# Tuning a minibinder against the methyltransferase RsmD

A glutamate stands near the start of an alanine-rich helix, a charged side chain on an otherwise small-featured, largely nonpolar surface. That helix and its neighbouring loops form our site on RsmD, the 16S rRNA (guanine(966)-N(2))-methyltransferase of a Thermoanaerobaculia bacterium. The binder is a helical protein of 77 residues. Every structure and outcome here is computed, and none comes from a measurement.

Target sequence: MRIEAGELKGRAVAVPPGARPTEGRVRGALLSIWSERLPDARFLDLFAASGAVGLEALSRGALEAVFVESGREACKVLERNLRLAPAGATRLVRLAVPEALGALAAAGERFDLVFADPPYAWTVTEVFLNGVAAILATGGELALEHSRRVRPPESGGGLVRREARRYGESALAFYAREP

Starting binder sequence: MSEDDEYTEEEKKEILEYLGELMVKMVKLYKKGEVSEAQVEWILKFFAGAVKRMYPELDEEDLVKGFREEFNELYKQ

Backbone model:
């Protein structure tokens, strides 16, 4: 797959064996929706796999992207892909997502834009939303990709599902704090 | 994570050391008012979950209690 726009446009991104990559139209739509927010944003790519979404965010002006990936083989591929980005713009957190959220919160890190594309077997819960809420910056937003056959929680951790968009068998759900 | 991506014993040790470092940092942030009491409790549960995943035989409630005791000790200096 290739980066679609921005400073890294056309650069090839390898996909780890057995990974379900985020569909290109979903990735493109997400980053178009966030286009006005990407400049200088801190981006978090949960369940990063190839890191294509976080790399696209960097290509489109994000200041920094942090990638969470726990699989040993996936991390090898991800580390190679991250070499496409400017020095200092990326960081890999090799932990499972619940542990990574706790670690980032304990470190006092905050993110403007958070993307999550969990394996379809992974259940999105209010506990997960509590963890994301702990690391969202003021005005920050979570985008969750899920199977359209699943209804993710309406709320959790003070986050409320604000919008949903459908893309064939996938959907994007957006979460933010209530004003 | 897949069942074939278990942490090695060395990786488990490195994670435990890292959690200890994060505990110290979290206490400092809490003293500055930069994390809330509710956030501390959720973070401690994540720490307990990480240990439970590495050592499934341990009781998760005991792990949370242990981390909370450590947090309180570090808070006192």
């Amino acid at each position: 797959m290739r980066i679609e726009a921005g400073e890294l446009k056309g650069r090839a991104v390898a996909v780890p064996p057995g990974a379900r990559p985020t569909e290109g139209r979903v990735r493109g739509a997400l980053l178009s929706i966030w286009s006005e927010r990407l400049p200088d944003a801190r981006f978090l790519d949960l369940f990063a796999a190839s890191g294509a979404v976080g790399l696209e965010a960097l290509s489109r002006g994000a200041l920094e992207a942090v990638f969470v990936e726990s699989g040993r083989e996936a991390c090898k591929v991800l580390e190679r892909n991250l070499r496409l980005a400017p020095a200092g713009a990326t960081r890999l957190v090799r932990l499972a997502v619940p542990e990574a959220l706790g670690a980032l919160a304990a470190a006092g890190e905050r993110f403007d834009l958070v993307f999550a594309d969990p394996p379809y077997a992974w259940t999105v819960t209010e506990v997960f939303l509590n963890g994301v809420a702990a690391i969202l910056a003021t005005g920050g937003e979570l985008a969750l990709e899920h199977s359209r056959r699943v209804r993710p929680p309406e709320s959790g951790g003070g986050l409320v599902r604000r919008e949903a968009r459908r893309y064939g068998e996938s959907a994007l759900a957006f979460y933010a704090r209530e004003p | 994570m897949s069942e074939d991506d278990e942490y090695t014993e060395e990786e488990k040790k490195e994670i435990l050391e890292y959690l200890g470092e994060l505990m110290v940092k979290m206490v400092k942030l809490y003293k500055k008012g930069e994390v809330s009491e509710a956030q501390v409790e959720w973070i401690l549960k994540f720490f307990a979950g990480a240990v439970k995943r590495m050592y499934p035989e341990l009781d998760e409630e005991d792990l949370v209690k242990g981390f909370r005791e450590e947090f309180n000790e570090l808070y006192k200096q």

Each variant makes one substitution in the baseline, meaning the best design so far, and is compared with it.

## 1. Glu11Gln

Glu11, in the binder's first helix, forms a salt bridge with target Arg72. Glutamine keeps roughly the same shape but has no charge.

The Glu11Gln variant is predicted to bind the target less well, so we drop it. The model cannot place it confidently, which leaves no new contacts to read. Since the shape hardly changes, the likely loss is the attraction between carboxylate and arginine.

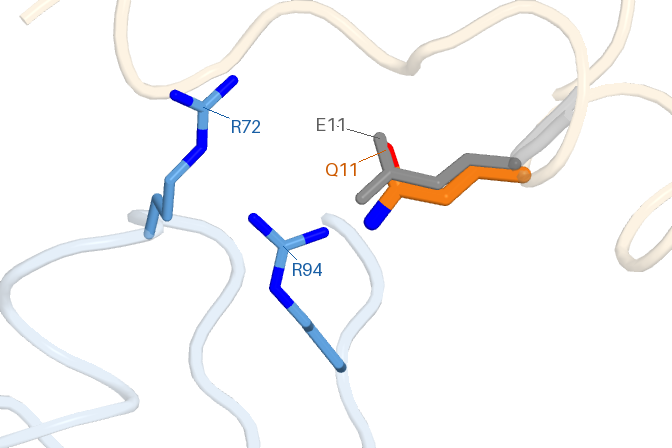
Glu11Gln beside target Arg72 and Arg94, with the old side chain in gray, the new one in orange and the target's residues in blue. Here and below, any dashes link polar atoms that lie close in one sampled model; only those that persist from model to model count as bonds in the text.

## 2. Leu22Ala

Further along the first helix, Leu22 rests against target Ala103, Ala106 and Ala107. Alanine cuts it back to a methyl group.

Against the baseline, Leu22Ala is predicted to leave binding about the same, and it is not carried forward. Ala22 only grazes those alanines, while binder Met26 gains a backbone-to-backbone hydrogen bond with target Ala106. A smaller side chain may let the helices approach each other, offsetting the lost packing.

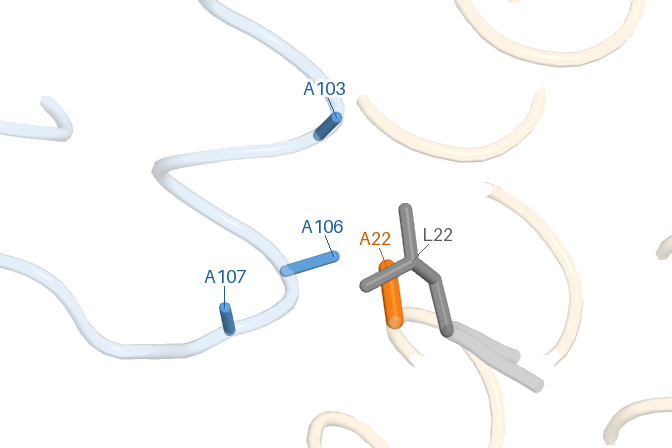
Leu22Ala with target Ala103, Ala106 and Ala107.

## 3. Gly49Asn

Gly49, in the binder's second helix, makes only faint contact with Glu99, the glutamate of the target helix. Asparagine adds a short polar side chain.

Under Gly49Asn, predicted affinity goes up, and this variant becomes the baseline. Asn49 now lies against Glu99, although binder Leu22 loses its contact with target Ala106. The gain plausibly comes from filling an empty spot with a group that is comfortable beside a charge. An amide can donate a hydrogen bond to a carboxylate, but the model shows only packing.

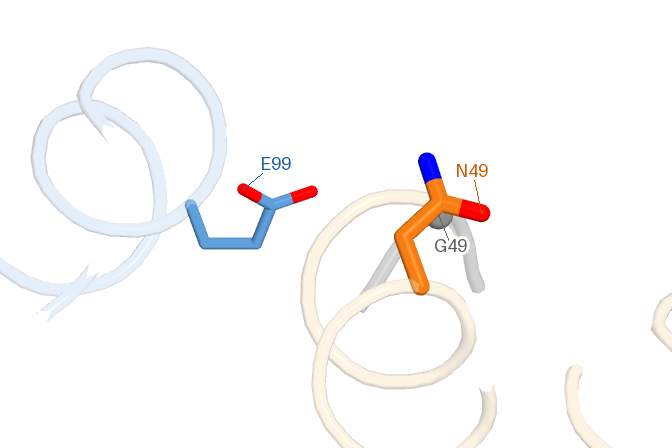
Gly49Asn with target Glu99.

## 4. Met26Tyr

Binder Met26, in the first helix, leans on target Ala106. Tyrosine replaces its flexible chain with a broad, rigid ring.

The Met26Tyr form is predicted to grip the target far less tightly, and we keep methionine. No reliable arrangement of the complex emerges. An alanine on a helix surface offers little depth, so a ring that cannot bend aside may hold the proteins apart.

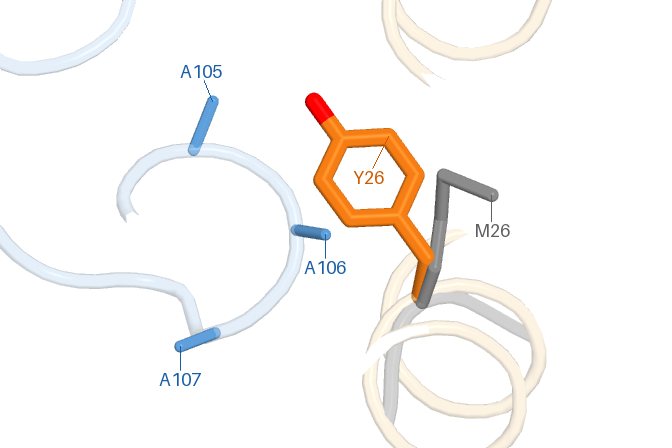
Met26Tyr, laid onto the earlier design's pose, with target Ala105, Ala106 and Ala107.

## 5. Asp4Tyr

Asp4 lies in the loop at the binder's N-terminus. In the baseline it touches target Gly71, Arg72 and Glu73 and hydrogen bonds to the backbone of Glu73. Tyrosine is much larger and uncharged.

There is reason to expect that Asp4Tyr makes binding weaker, so the baseline stands. The variant's position on the target is uncertain. Aspartate is well suited to accepting hydrogen bonds from backbone near the start of a helix, and tyrosine probably cannot reproduce that compact arrangement.

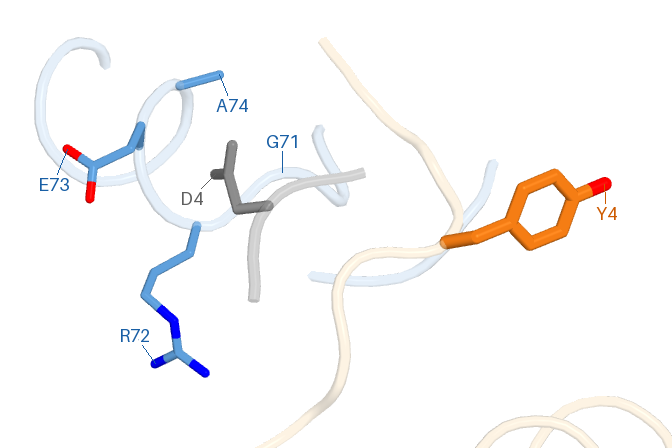
Asp4Tyr, laid onto the earlier design's pose, with target Gly71, Arg72, Glu73 and Ala74.

## 6. Ala50Asn

Ala50, next to Asn49 in the binder's second helix, sits against target Glu99. The substitution brings another amide to this spot.

Engineered into the baseline, Ala50Asn loosens predicted binding sharply and is discarded. The model finds no convincing way to dock it. Position 49 had room to spare, whereas position 50 may already be filled by a methyl group. Asparagine is also less favourable in a helix than alanine.

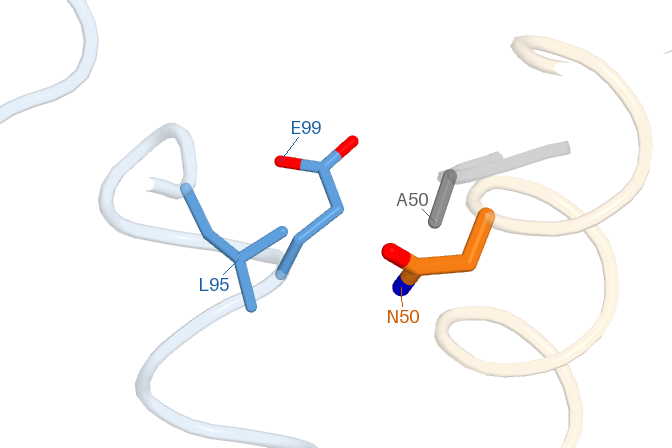
Ala50Asn with target Leu95 and Glu99.

## 7. Leu22Val

In the present baseline, binder Leu22 contacts target Ala103 and Ala107. Valine is still hydrophobic, but shorter and branched closer to the backbone.

The Leu22Val variant is a keeper: it is predicted to bind better and becomes the baseline. Val22 nestles against Ala103 and Ala106. Elsewhere, binder Glu11 comes into contact with target Arg94, and binder Tyr18 with target Val93. Valine may be small enough to let the first helix settle closer while retaining packing that alanine gives up.

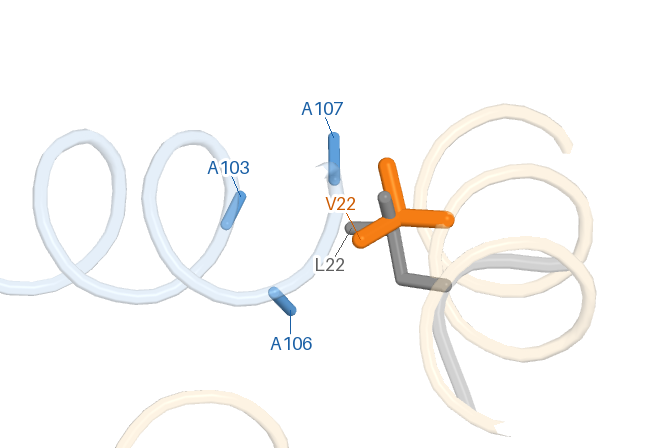
Leu22Val with target Ala103, Ala106 and Ala107.

## 8. Lys25Trp

Binder Lys25, in the first helix, lies across target Ala107 at the end of the target helix. Tryptophan exchanges a slender, charged chain for a large aromatic group.

Against the baseline, Lys25Trp is predicted to make a far poorer binder, and we set it aside. It cannot be positioned with confidence. Lysine can lay its hydrocarbon stem on an alanine and keep its charge in water, while tryptophan probably finds no hollow here for its rings.

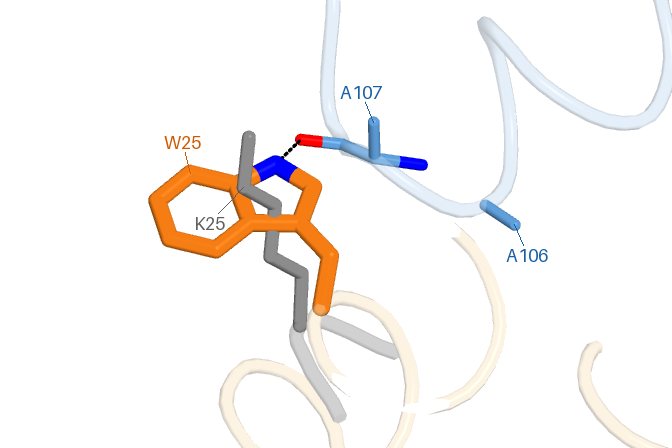
Lys25Trp with target Ala106 and Ala107.

## 9. Val22Trp

Binder Val22 sits against target Ala103 and Ala106. Tryptophan greatly increases the volume at this position.

Under Val22Trp, predicted affinity goes down steeply, so valine stays. The model yields no trustworthy complex. Alanine, valine and leucine are all accommodated here, which suggests a shallow space that tryptophan overfills.

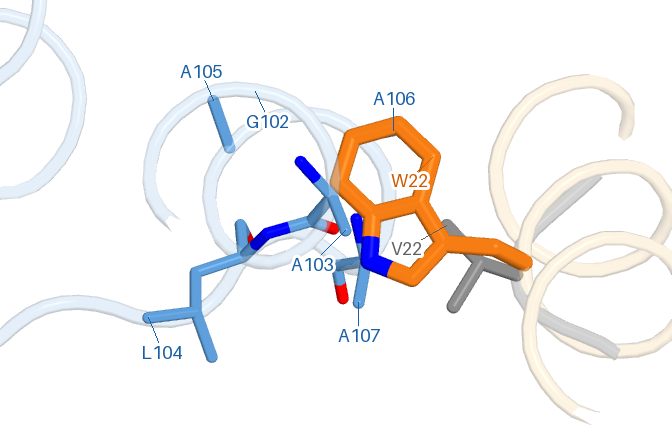
Val22Trp, laid onto the earlier design's pose, with the target helix from Gly102 to Ala107.

## 10. Lys25Glu

We return to binder Lys25 and its contact with target Ala107. Glutamate shortens the chain and reverses its charge.

The Lys25Glu form is predicted to hold the target far less tightly and is not kept. Glu25 still touches Ala107, but binder Tyr18 loses contact with target Val93. That modest change hardly explains so large a drop. Repulsion from nearby target Glu109 is possible, although no direct contact shows it.

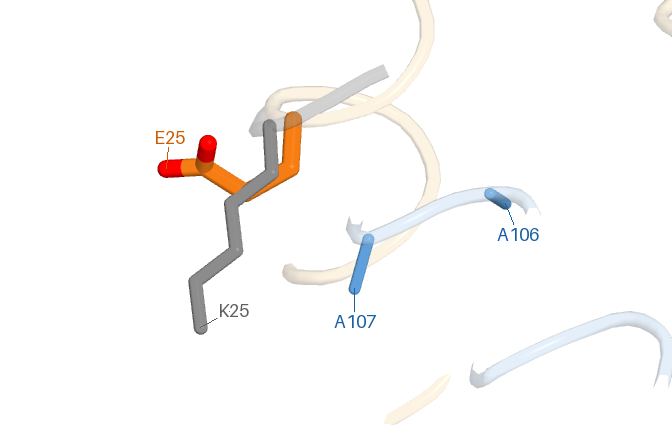
Lys25Glu with target Ala106 and Ala107.

## 11. Lys25Arg

Here binder Lys25, still resting on target Ala107, becomes arginine, which keeps the positive charge but ends in a wide, flat group.

We can expect Lys25Arg to make binding weaker, though less severely than tryptophan or glutamate, and lysine remains. Arg25 also lies on Ala107, so the contacts do not explain the difference. Together, the variants at this position suggest that both positive charge and a slim shape matter.

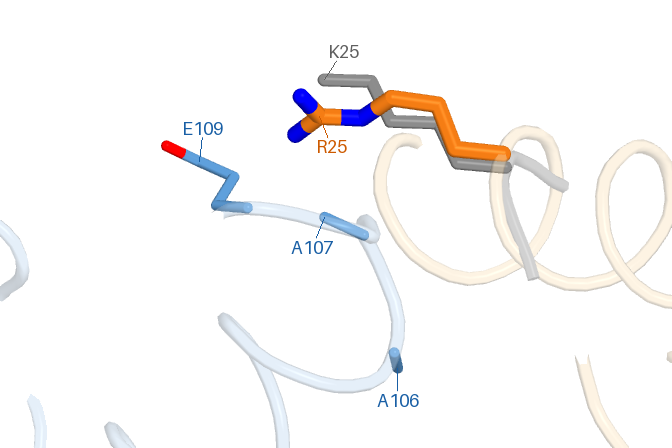
Lys25Arg with target Ala106, Ala107 and Glu109.

## 12. Arg53Gly

Arg53, in the binder's second helix, rests against target Ala96 and Glu99 and forms a salt bridge with Glu99. Glycine removes the side chain entirely.

Introduced into the baseline, Arg53Gly greatly loosens predicted binding and is rejected. The model no longer settles on a dependable placement. Glycine gives up charge and packing together and tends to destabilize helices, so this variant alone cannot tell us which loss matters most.

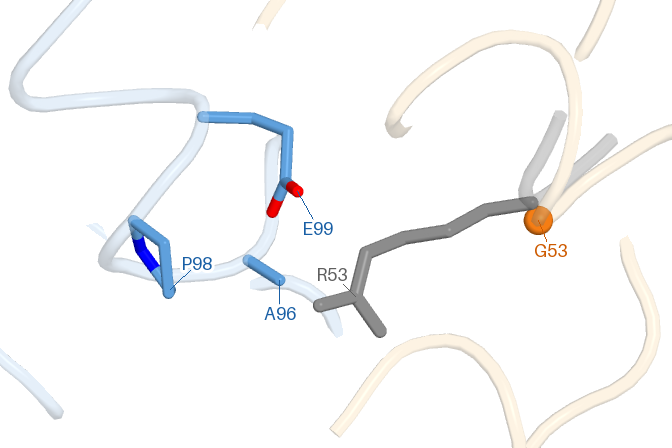
Arg53Gly with target Ala96, Pro98 and Glu99.

## 13. Phe46Asn

Phe46, in the binder's second helix, covers target Pro98, Glu99 and Gly102. Asparagine is much smaller and polar.

The Phe46Asn variant is predicted to bind far better, and we keep it as the new baseline. Asn46 touches only Glu99, and binder Met26 gains a backbone-to-backbone hydrogen bond with target Ala106. The ring may have been propping the helices apart, or shielding the glutamate from water without offering a polar partner. The Met26 bond is unlikely to be the whole explanation, since it also appears with Leu22Ala, which brings no predicted gain.

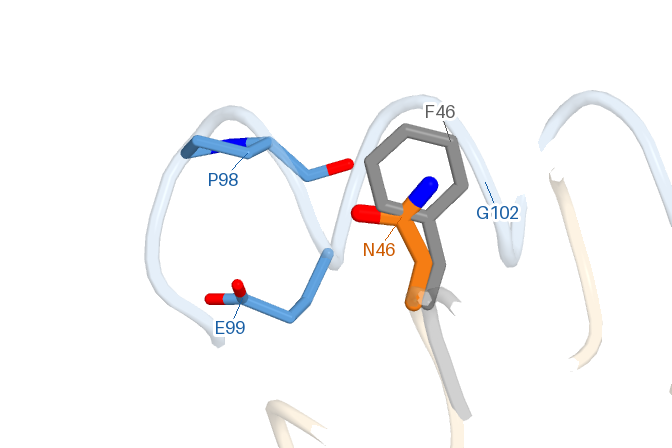
Phe46Asn with target Pro98, Glu99 and Gly102.

## 14. Arg53Asp

Binder Arg53 still contacts target Ala96 and pairs with Glu99. Aspartate is short and negatively charged.

Against the baseline, Arg53Asp is predicted to give a much poorer binder, so arginine is retained. Asp53 places its charge close to that of Glu99, replacing an attraction with a likely repulsion. Read alongside the glycine variant, this points to the salt bridge as an anchor, though both substitutions also sacrifice arginine's reach.

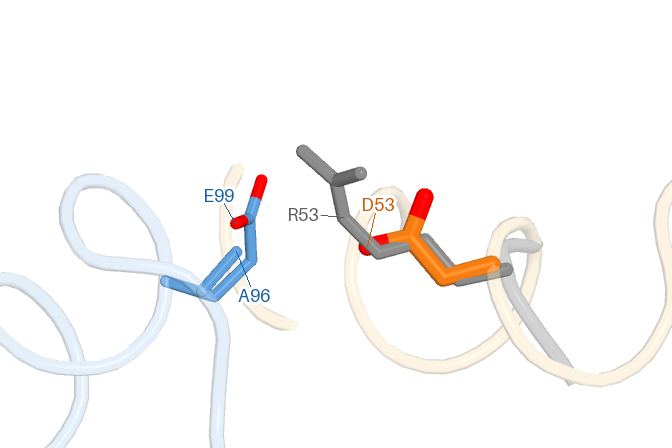
Arg53Asp with target Ala96 and Glu99.

## 15. Phe47Met

Phe47, in the binder's second helix, presses on target Ala103 and Ala106. Methionine is also hydrophobic, but narrower and more flexible.

Under Phe47Met, predicted affinity falls sharply, and phenylalanine stays. Met47 makes no consistent contact with the target. Binder Val22 also loses a contact with target Ala107, as does binder Ile43 with target Ala105. The ring probably supplies a firm, flat surface for the alanines and supports the packing around it.

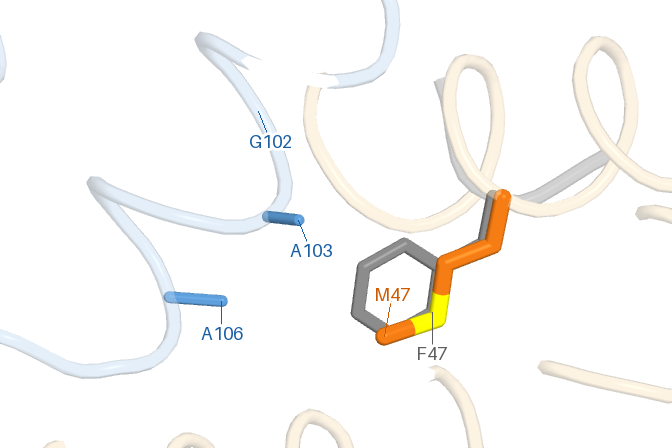
Phe47Met with target Gly102, Ala103 and Ala106.

## What this target asks of a binder

The best design overall carries Leu22Val, Phe46Asn and Gly49Asn. It is predicted to bind far better than the starting design, and its interface is modelled with confidence.

Final binder sequence: MSEDDEYTEEEKKEILEYLGEVMVKMVKLYKKGEVSEAQVEWILKNFANAVKRMYPELDEEDLVKGFREEFNELYKQ

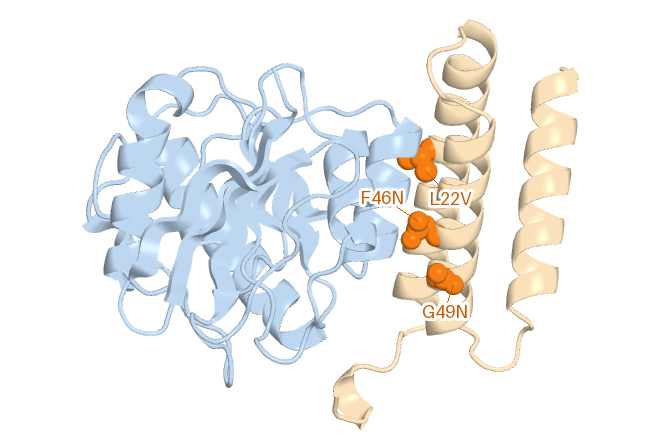
The final complex, with the target in pale blue, the binder in pale orange and the side chains that differ from the start as orange spheres.

Around target Glu99, the predictions favor a long, positive Arg53, small amides at binder positions 46 and 49, and alanine at 50. Near target Arg72 they favor acidic side chains: Asp4 in the binder's loop, and Glu11, which in the final model forms salt bridges with both Arg72 and Arg94.

Along target Ala103, Ala106 and Ala107, they favor a close, shallow fit, made by compact Val22, flexible Met26, slender and positive Lys25, and the flat ring of Phe47. Binder Ile15, Tyr18, Trp42 and Ile43 add hydrophobic packing, but no variant tests them.

The predictions argue against large rings at binder positions 4, 22, 25, 26 and 46, negative charge at 25 or 53, neutralizing Glu11, and stripping away Arg53 or the ring of Phe47. Above all, they favor matching each side chain to the space it faces, since neighbours such as 46 and 47, or 49 and 50, call for different chemistry.